# Side-chain edits in a minibinder against a TfoX/Sxy family protein

The site on this target, a TfoX/Sxy family protein from the Terrabacteria group, poses a problem of mixed chemistry. Its strands and loops are rich in methionine, phenylalanine and isoleucine, with charged and polar groups close by. A binder has to cover the oily surface while compensating any polar group that it shields from water.

Target sequence: MAYDELLAKRVQKTLAACGLEFIERKMFGGIAFMLNGNMCCGIIQDELVLRVGRETAREMIQDDHIRTMDFTGRPMHGFVMVEAEALMNNNSLFEWLEPAISFASSLPPK

Starting binder sequence: NKKRKKLKKRYLKMLKRQHKALARYVRWAARNGVPRSEAEEAVKEFLSLAQRIAEEMDDAELAFFFLVKKKFYQSLLKEVYQ

Backbone model:
């Protein structure tokens, strides 16, 4: 089962430092972090998946470090992936997570 | 809603079953000289189905399942057709 457990610990620590209660959902090949029943972010292999909503996703895909998985020819709307190289800068993890935290916090609890 | 949760479970079960069969096929195809492009078409069909279901259901967890499998198959094809 292949997702970066050290990156997962970094996400856990960042969410906790923000005072957020979250639930982890593990699956084969990935882990998702849920805020009040709404997916916020996740990790697939060594990449960070962010659920930011359609408008923010359109803006973020202009960043060189944001990847869409073009294998099927179109992105999943509202989601972006941050490449592993960008995540090596520890100062930026909260900055990457912030749009996803904001989006998930704006949704009604499930 | 109970109806939506039940449908989501049925879709996940179906998609997991199809994934298992597809992963076996891709590994077999690579070993038996099937061109990479042919195996890729089968993978594209599965991923398109998974994506459409996630979008139709408007369900973030189904969307995450799709993203996980998309990455899985990208990596698998690279590994076995190397």
């Amino acid at each position: 089962m292949a997702y970066d457990e050290l990156l997962a610990k970094r996400v856990q620590k960042t969410l906790a430092a923000c005072g957020l209660e979250f639930i982890e959902r593990k699956m084969f090949g990935g882990i998702a972090f849920m805020l009040n029943g709404n997916m916020c972010c996740g990790i697939i292999q060594d990449e960070l998946v962010l659920r930011v909503g359609r408008e923010t996703a359109r803006e973020m895909i202009q960043d060189d470090h944001i990847r869409t998985m073009d294998f099927t020819g179109r992105p999943m709307h509202g989601f972006v992936m941050v490449e592993a190289e960008a995540l090596m800068n520890n100062n930026s993890l909260f900055e990457w997570l912030e749009p996803a935290i904001s989006f998930a916090s704006s949704l009604p609890p499930k | 809603n109970k109806k939506r949760k039940k449908l989501k479970k049925r879709y996940l079960k179906m998609l997991k079953r199809q994934h298992k069969a597809l992963a076996r096929y891709v590994r077999w195809a690579a070993r038996n000289g099937v061109p990479r492009s042919e195996a890729e078409e089968a993978v594209k069909e599965f991923l398109s189905l998974a994506q459409r279901i996630a979008e139709e259901m408007d369900d973030a967890e189904l969307a995450f399942f799709f993203l996980v499998k998309k990455k899985f198959y990208q990596s698998l094809l690279k590994e076995v057709y190397q």

The binder is a helical protein of 82 residues that initially meets the target through its second and third helices. Each mutant is made from, and compared with, the template, meaning the best design so far. Edits always refer to the binder. All structures and changes in binding described here come from computation, and none from measurement.

Mutant 1. Scoring A63M with F66L suggests essentially unchanged binding to the target. In helix 3, Met63 lies against target Met76 and Phe79 as the alanine does, and Leu66 takes over the phenylalanine's contact with target Met76. Both positions stay nonpolar and keep their partners, which may explain the tolerance. Neither edit is kept.

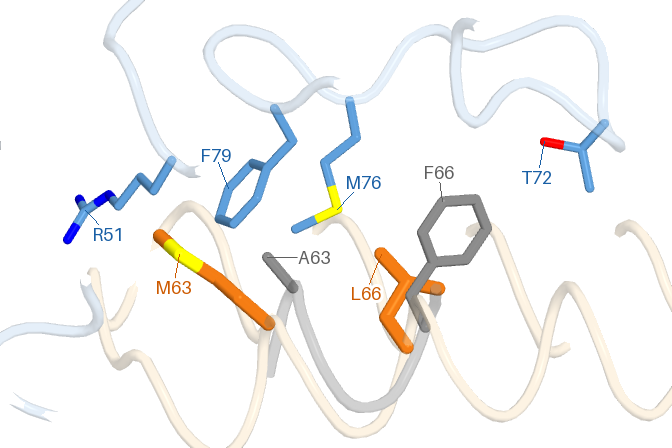
A63M and F66L beside target Arg51, Thr72, Met76 and Phe79, with old side chains gray, new ones orange and target residues blue. Each close-up shows one of several predicted models, with close polar atoms joined by dashes; the text goes by what most predictions agree on, which may be fewer bonds.

Mutant 2. Under S48T and Q74T, the interface is predicted to become stronger. Thr48 in helix 2 grazes target Thr72, where the serine has no steady partner, and position 74 in helix 3 moves its faint contact from target Met69 to Phe71. Binder Gln51 gains a hydrogen bond to target Thr72, so the benefit may be indirect. Neither edit can be credited alone, and both enter the template.

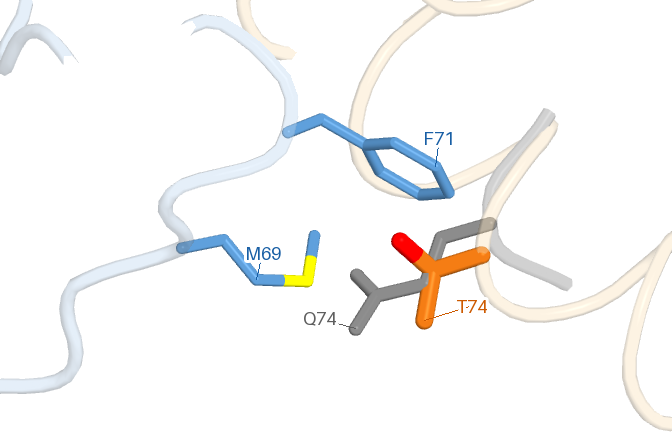
Q74T with target Met69 and Phe71.

Mutant 3. L12K with F64M is expected to weaken binding greatly. Binder Phe64, in helix 3, spreads across the target's strands. Methionine retains target Met27, Met39, Gly42 and Ile44 but loses Gly30, Ile31 and Val49, suggesting that a flexible chain fills this space less well than a ring. In helix 1, Lys12 also gives up the leucine's contact with target Phe28, so either edit may be responsible. Both are dropped.

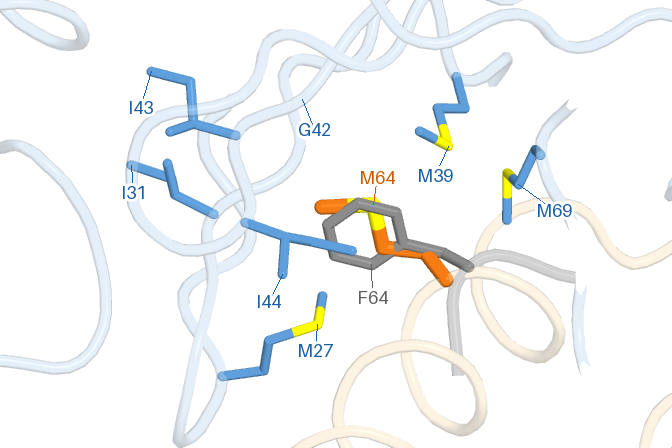
F64M among target Met27, Ile31, Met39, Gly42 and Ile44.

Mutant 4. Scoring E61H suggests much poorer binding. Glu61 in helix 3 forms a salt bridge with target Arg25 and rests against target Met27, whereas histidine merely leans on the arginine. A mostly neutral ring cannot replace the charge pairing, a likely source of the penalty. Helix 1 also loses contact with target Phe28. The template stands.

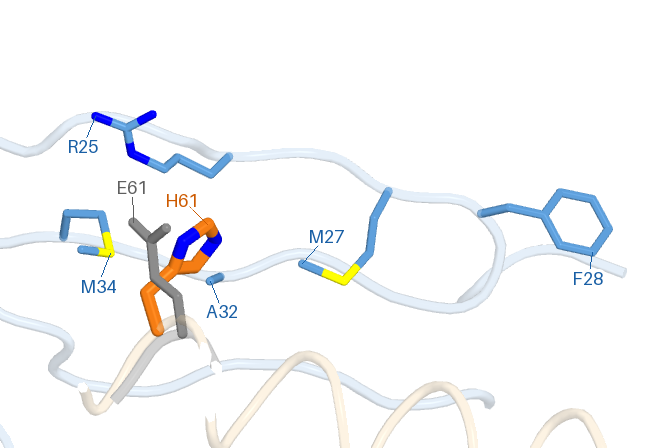
E61H near target Arg25, Met27 and Phe28.

Mutant 5. Under F64L and K71E, the modelled interface becomes far weaker. Leu64 reaches target Met27, Ala32 and Ile44 but leaves much of the ring's footprint uncovered. Further along helix 3, the salt bridge from Lys71 to target Glu47 gives way to neighbouring negative charges. Poorer filling and repulsion could both contribute, and the pair is discarded.

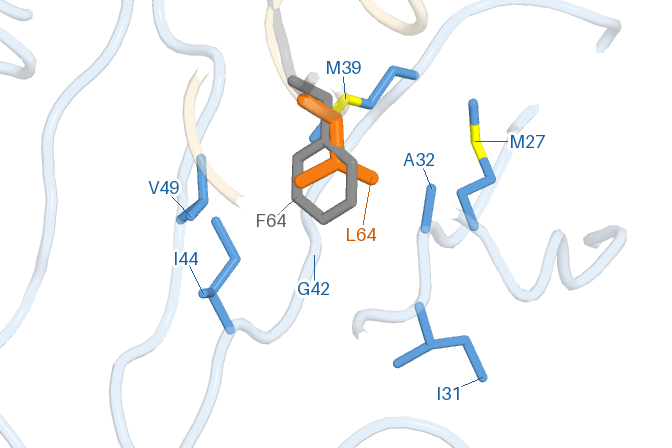
F64L among target Met27, Ile31, Ala32, Met39, Ile44 and Val49.

Mutant 6. A63L with K69R is expected to weaken binding. Leu63 adds target Met39 to the alanine's partners, Met76 and Phe79, while Arg69 only brushes target Phe28, as the lysine does. Binder Phe64 loses target Val49, but binder Asp58 gains salt bridges to target Arg51 and Lys110. These contacts do not clearly explain the decline. Neither edit is retained.

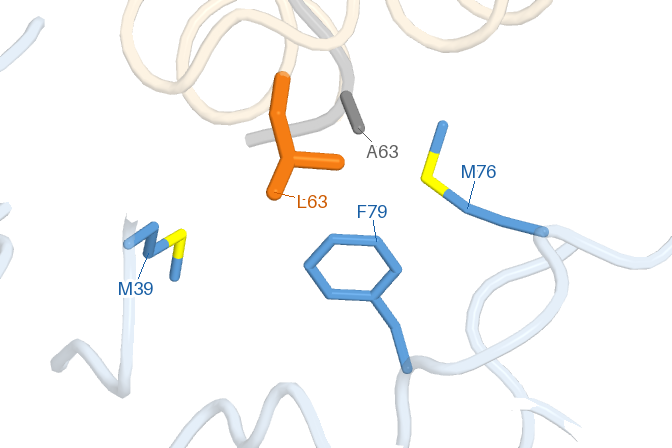
A63L with target Met39, Met76 and Phe79.

Mutant 7. Scoring Q51N with A54L, both in helix 2, suggests poorer binding. Binder Gln51 hydrogen-bonds to target Thr72 and to the backbone of target Arg74 and Pro75, and binder Ala54 sits against target Met76. Both replacements meet target Phe71 instead, and the binder changes position. Asparagine may be too short for those bonds, or leucine too bulky for the original fit. The template is unchanged.

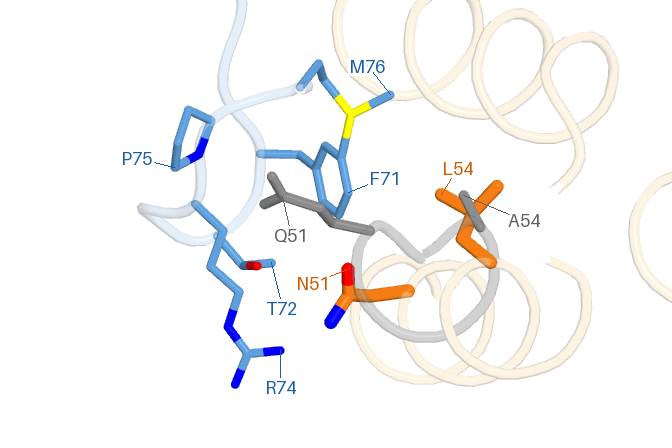
Q51N and A54L beside target Phe71, Thr72, Arg74, Pro75 and Met76.

Mutant 8. Under F65L, the interface is predicted to become weaker. Phe65 in helix 3 lies against target Phe28, but leucine only skims target Met27. Binder Leu12 and Lys16 also part from target Phe28, although binder Phe72 gains contact with it. The ring at position 65 probably helps hold this cluster together, and it stays.

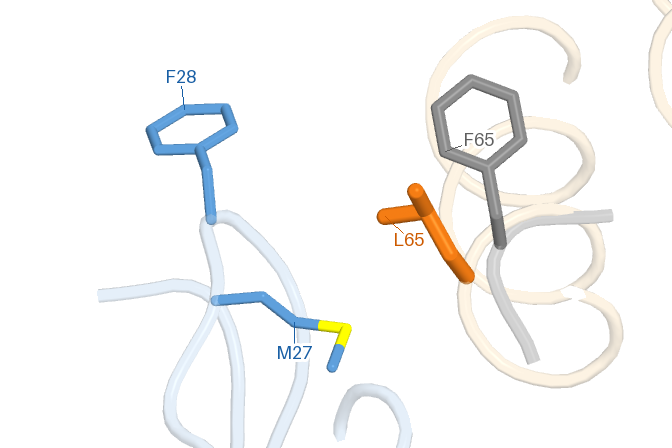
F65L with target Met27 and Phe28.

Mutant 9. A60F with F65V is expected to weaken binding. In helix 3, Phe60 keeps the alanine's contact with target Arg51 but trades target Met39 for Phe79. Val65 meets target Met27 in place of Phe28, and helix 1 again lets go of that ring. The resemblance to F65L suggests that position 65 could account for the decline, leaving the effect of A60F uncertain. Both are set aside.

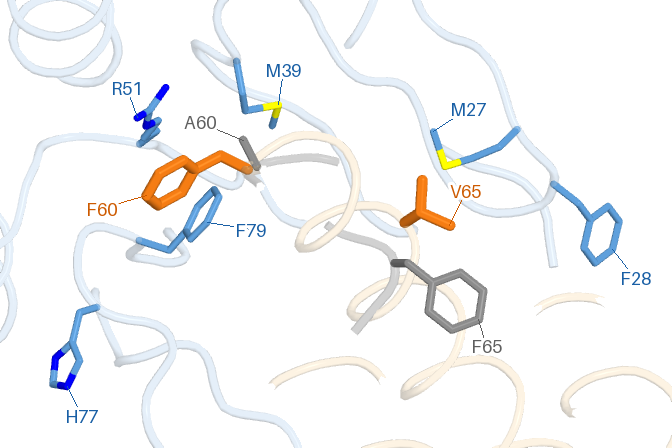
A60F and F65V near target Met27, Phe28, Met39, Arg51 and Phe79.

Mutant 10. Scoring E55L with A60N suggests far poorer binding. Leu55 in helix 2 cannot form the glutamate's salt bridge with target Arg74. Asn60 has only glancing contact with target Met39 and Arg51, where alanine fits closely. The lost charge pair and a polar amide beside methionine are both plausible costs. Neither edit goes forward.

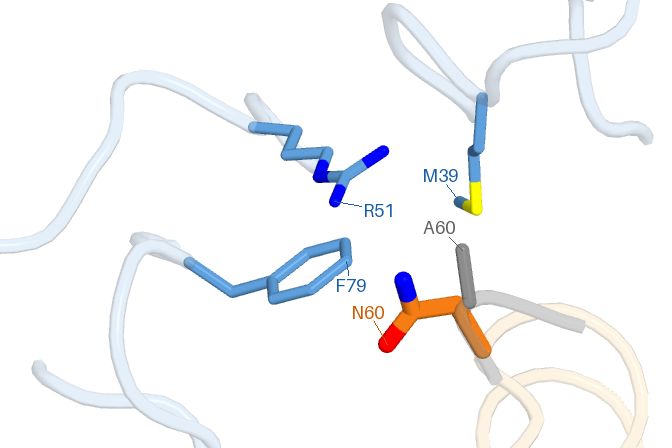
A60N with target Met39, Arg51 and Phe79.

Mutant 11. Under F66Y, the computed interface becomes stronger. Tyr66 in helix 3 preserves the ring's contact with target Met76 and adds a hydrogen bond to target Thr72. The hydroxyl appears to suit a loop that offers polar and nonpolar partners side by side. Elsewhere, binder Phe64, Leu67 and Phe72 gain target Phe28, Met81 and Met1, respectively. F66Y joins the template.

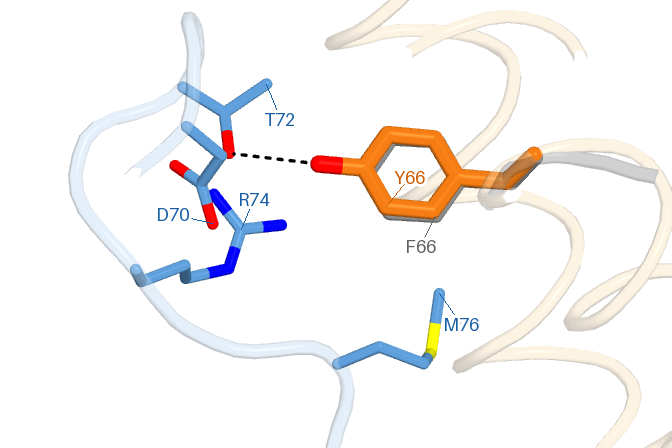
F66Y beside target Asp70, Thr72, Arg74 and Met76.

Mutant 12. A63P with K71E is expected to weaken binding. Pro63 keeps target Met76 and Phe79 as neighbours, but proline lacks a backbone amide hydrogen and may strain helix 3. Glu71 exchanges the lysine's salt bridge to target Glu47 for one to target Arg67, yet remains near the like charge of Glu47. The two possible costs cannot be separated here, and both edits are dropped.

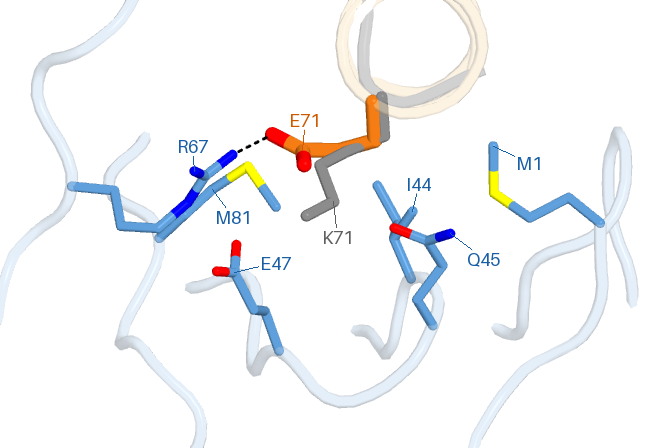
K71E near target Ile44, Glu47, Arg67 and Met81.

Mutant 13. Scoring E61I with F72M suggests much poorer binding. Ile61 loses the salt bridge to target Arg25 and makes only marginal contacts, while Met72 fails to keep the phenylalanine's contact with target Met1. The binder also settles differently on the target. The result agrees with E61H in pointing to a role for the negative charge, though F72M may contribute. The template stands.

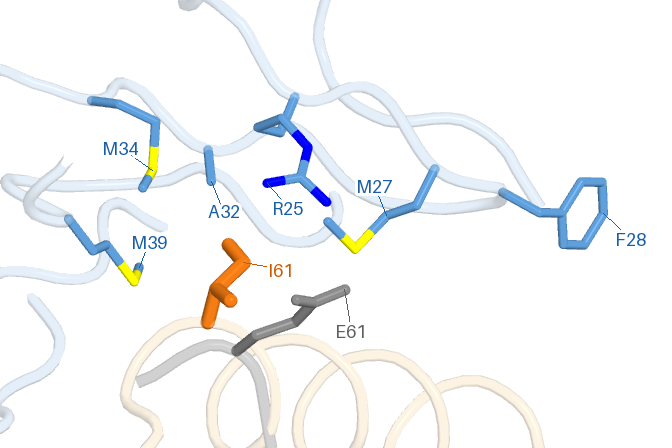
E61I among target Arg25, Met27, Phe28, Ala32, Met34 and Met39.

Mutant 14. Under V68S, the predicted interface becomes neither clearly stronger nor weaker. Val68 in helix 3 makes nonpolar contact with target Phe28 and Ile44, whereas serine hydrogen-bonds to the backbone of that Phe28. The new bond may roughly repay the lost packing. Valine remains in the template.

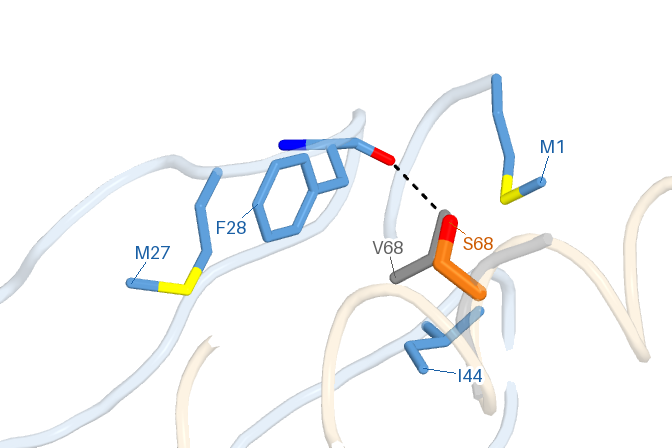
V68S with target Met1, Met27, Phe28 and Ile44.

Mutant 15. K71F with L77N is expected to weaken binding sharply. The new ring at binder position 71 meets target Ile44 and Met81 but forfeits the salt bridge to target Glu47. Later in helix 3, Asn77 loses the leucine's contact with target Phe71, as does binder Val43, and the binder is displaced. Losing either the charge pair or the hydrophobic cover could be costly. Neither edit is kept.

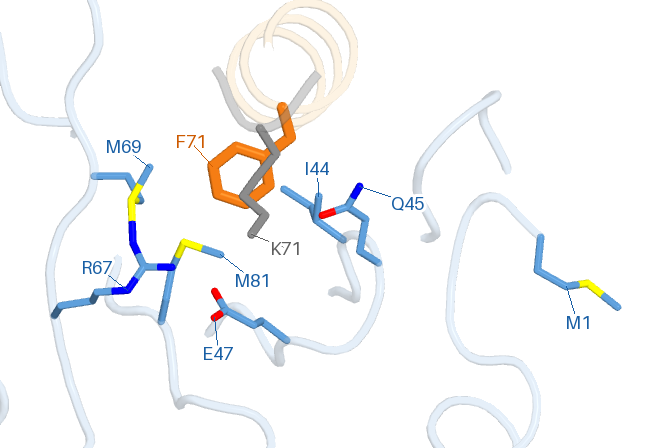
K71F near target Ile44, Gln45, Glu47 and Met81.

Mutant 16. Scoring E55A with A63G suggests far poorer binding. Ala55 loses both the salt bridge to target Arg74 and contact with target Met76. Gly63 scarcely reaches target Met76 and Phe79, against which the alanine's methyl group rests, and glycine may also loosen the helix. The binder moves on the target, perhaps because it is less supported at both positions. The pair is discarded.

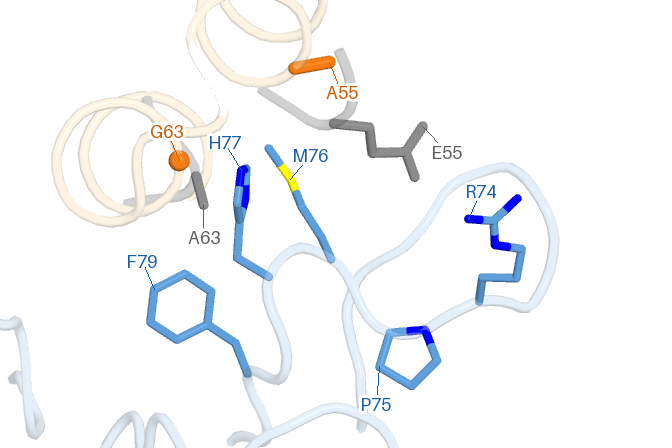
A63G and E55A beside target Arg74, Pro75, Met76, His77 and Phe79.

Mutant 17. Under K70M and S75T, both in helix 3, the interface is predicted to become stronger. Binder Lys70 has only light contact with target Met69, Asp70 and Phe71, whereas methionine settles against Met69 and Asp70. Thr75 preserves the serine's hydrogen bond to target Gln45, and binder Lys69 gains one to the backbone of target Phe28. An uncharged chain may be easier to bury at position 70, but neither edit is tested alone. Both enter the template.

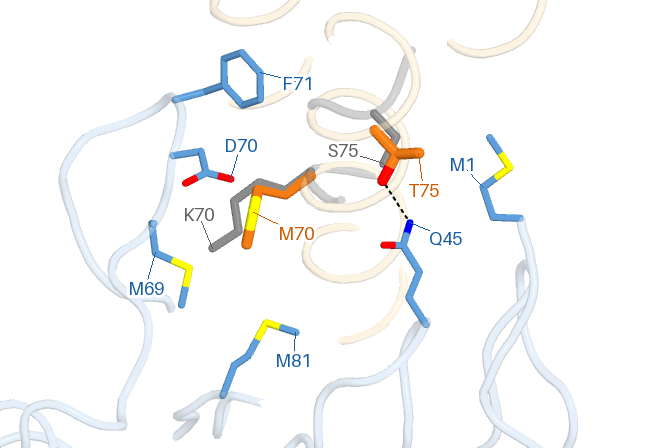
K70M and S75T with target Gln45, Met69, Asp70 and Phe71.

Mutant 18. F64Y is expected to leave binding about as it is. Tyrosine covers much the same strand surface as phenylalanine and adds hydrogen bonds to the backbone of target Ile31 and Ile43. These may only offset the cost of removing the hydroxyl from water. The template keeps Phe64.

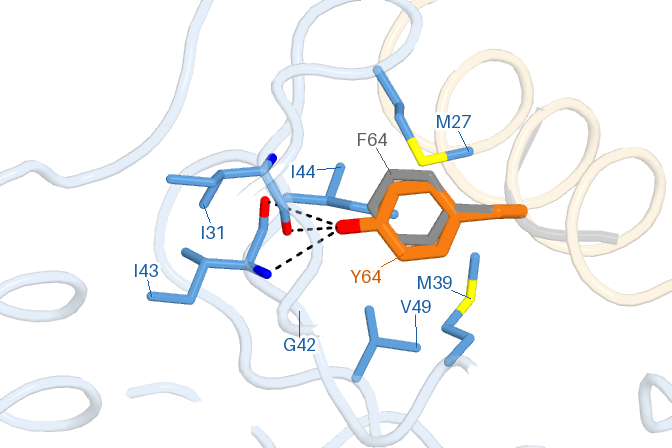
F64Y among target Met27, Ile31, Met39, Ile43, Ile44 and Val49.

Mutant 19. Scoring F64E suggests much poorer binding. Glutamate touches target Met27, Phe28 and Ile44 but loses the ring's contacts with target Gly30, Ile31, Met39 and Val49. It probably underfills this hydrophobic patch while bringing an unpaired charge into it. The edit is dropped.

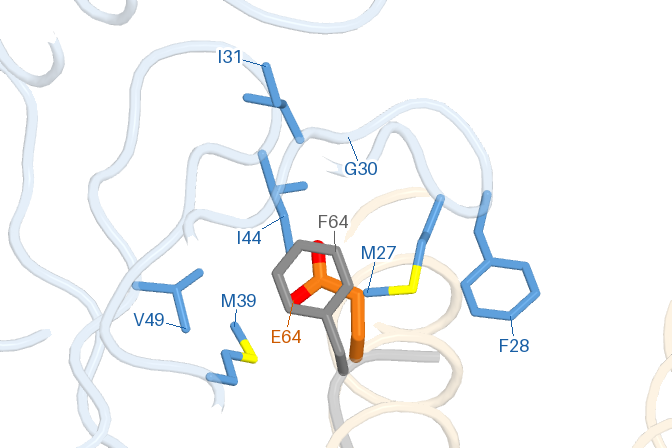
F64E among target Met27, Phe28, Gly30, Ile31, Met39, Ile44 and Val49.

The best design overall is mutant 17, which carries S48T, F66Y, K70M, Q74T and S75T. It is predicted to bind far better than the starting design, and its interface is modelled with confidence.

Final binder sequence: NKKRKKLKKRYLKMLKRQHKALARYVRWAARNGVPRSEAEEAVKEFLTLAQRIAEEMDDAELAFFYLVKMKFYTTLLKEVYQ

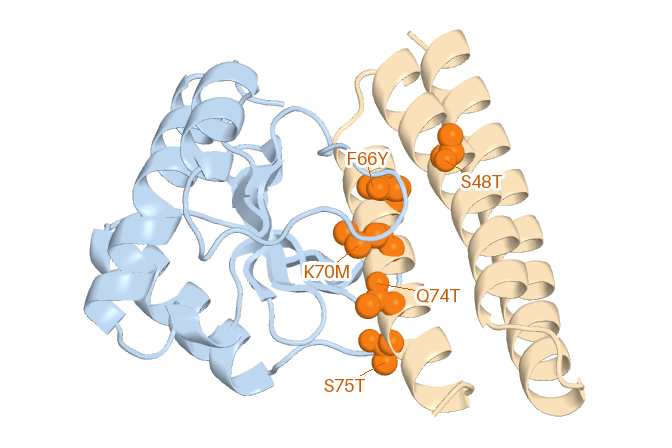
The final complex, with the target pale blue, the binder pale orange and side chains that differ from the start as orange spheres.

The predictions favor an aromatic ring at binder position 64, covering target Met27, Ile31, Met39, Ile44 and Val49. Phenylalanine and tyrosine serve about equally, whereas glutamate fares far worse, as do the paired mutants containing methionine or leucine there. Next to it, the predictions favor binder Phe65 against target Phe28, and binder Tyr66, which combines contact with target Met76 and a hydrogen bond to target Thr72. Binder Thr48 with Thr74, and Met70 with Thr75, are favored as pairs.

Around this centre, the preferred designs keep binder Glu55 opposite target Arg74, binder Lys71 opposite target Glu47, and binder Gln51 bonded to the target's loop backbone. They also keep alanine at binder positions 60 and 63 and hydrophobic cover over target Phe71, although all this evidence comes from paired edits. Binder Glu61 is favored too, even though its salt bridge to target Arg25 is not seen in the final model. There is some latitude for serine at binder position 68, and for methionine at 63 alongside F66L. The changes to avoid, on these predictions, are removing the rings at positions 64 and 65, neutralizing or reversing the charges at 55, 61 and 71, and placing proline, glycine or leucine at 63.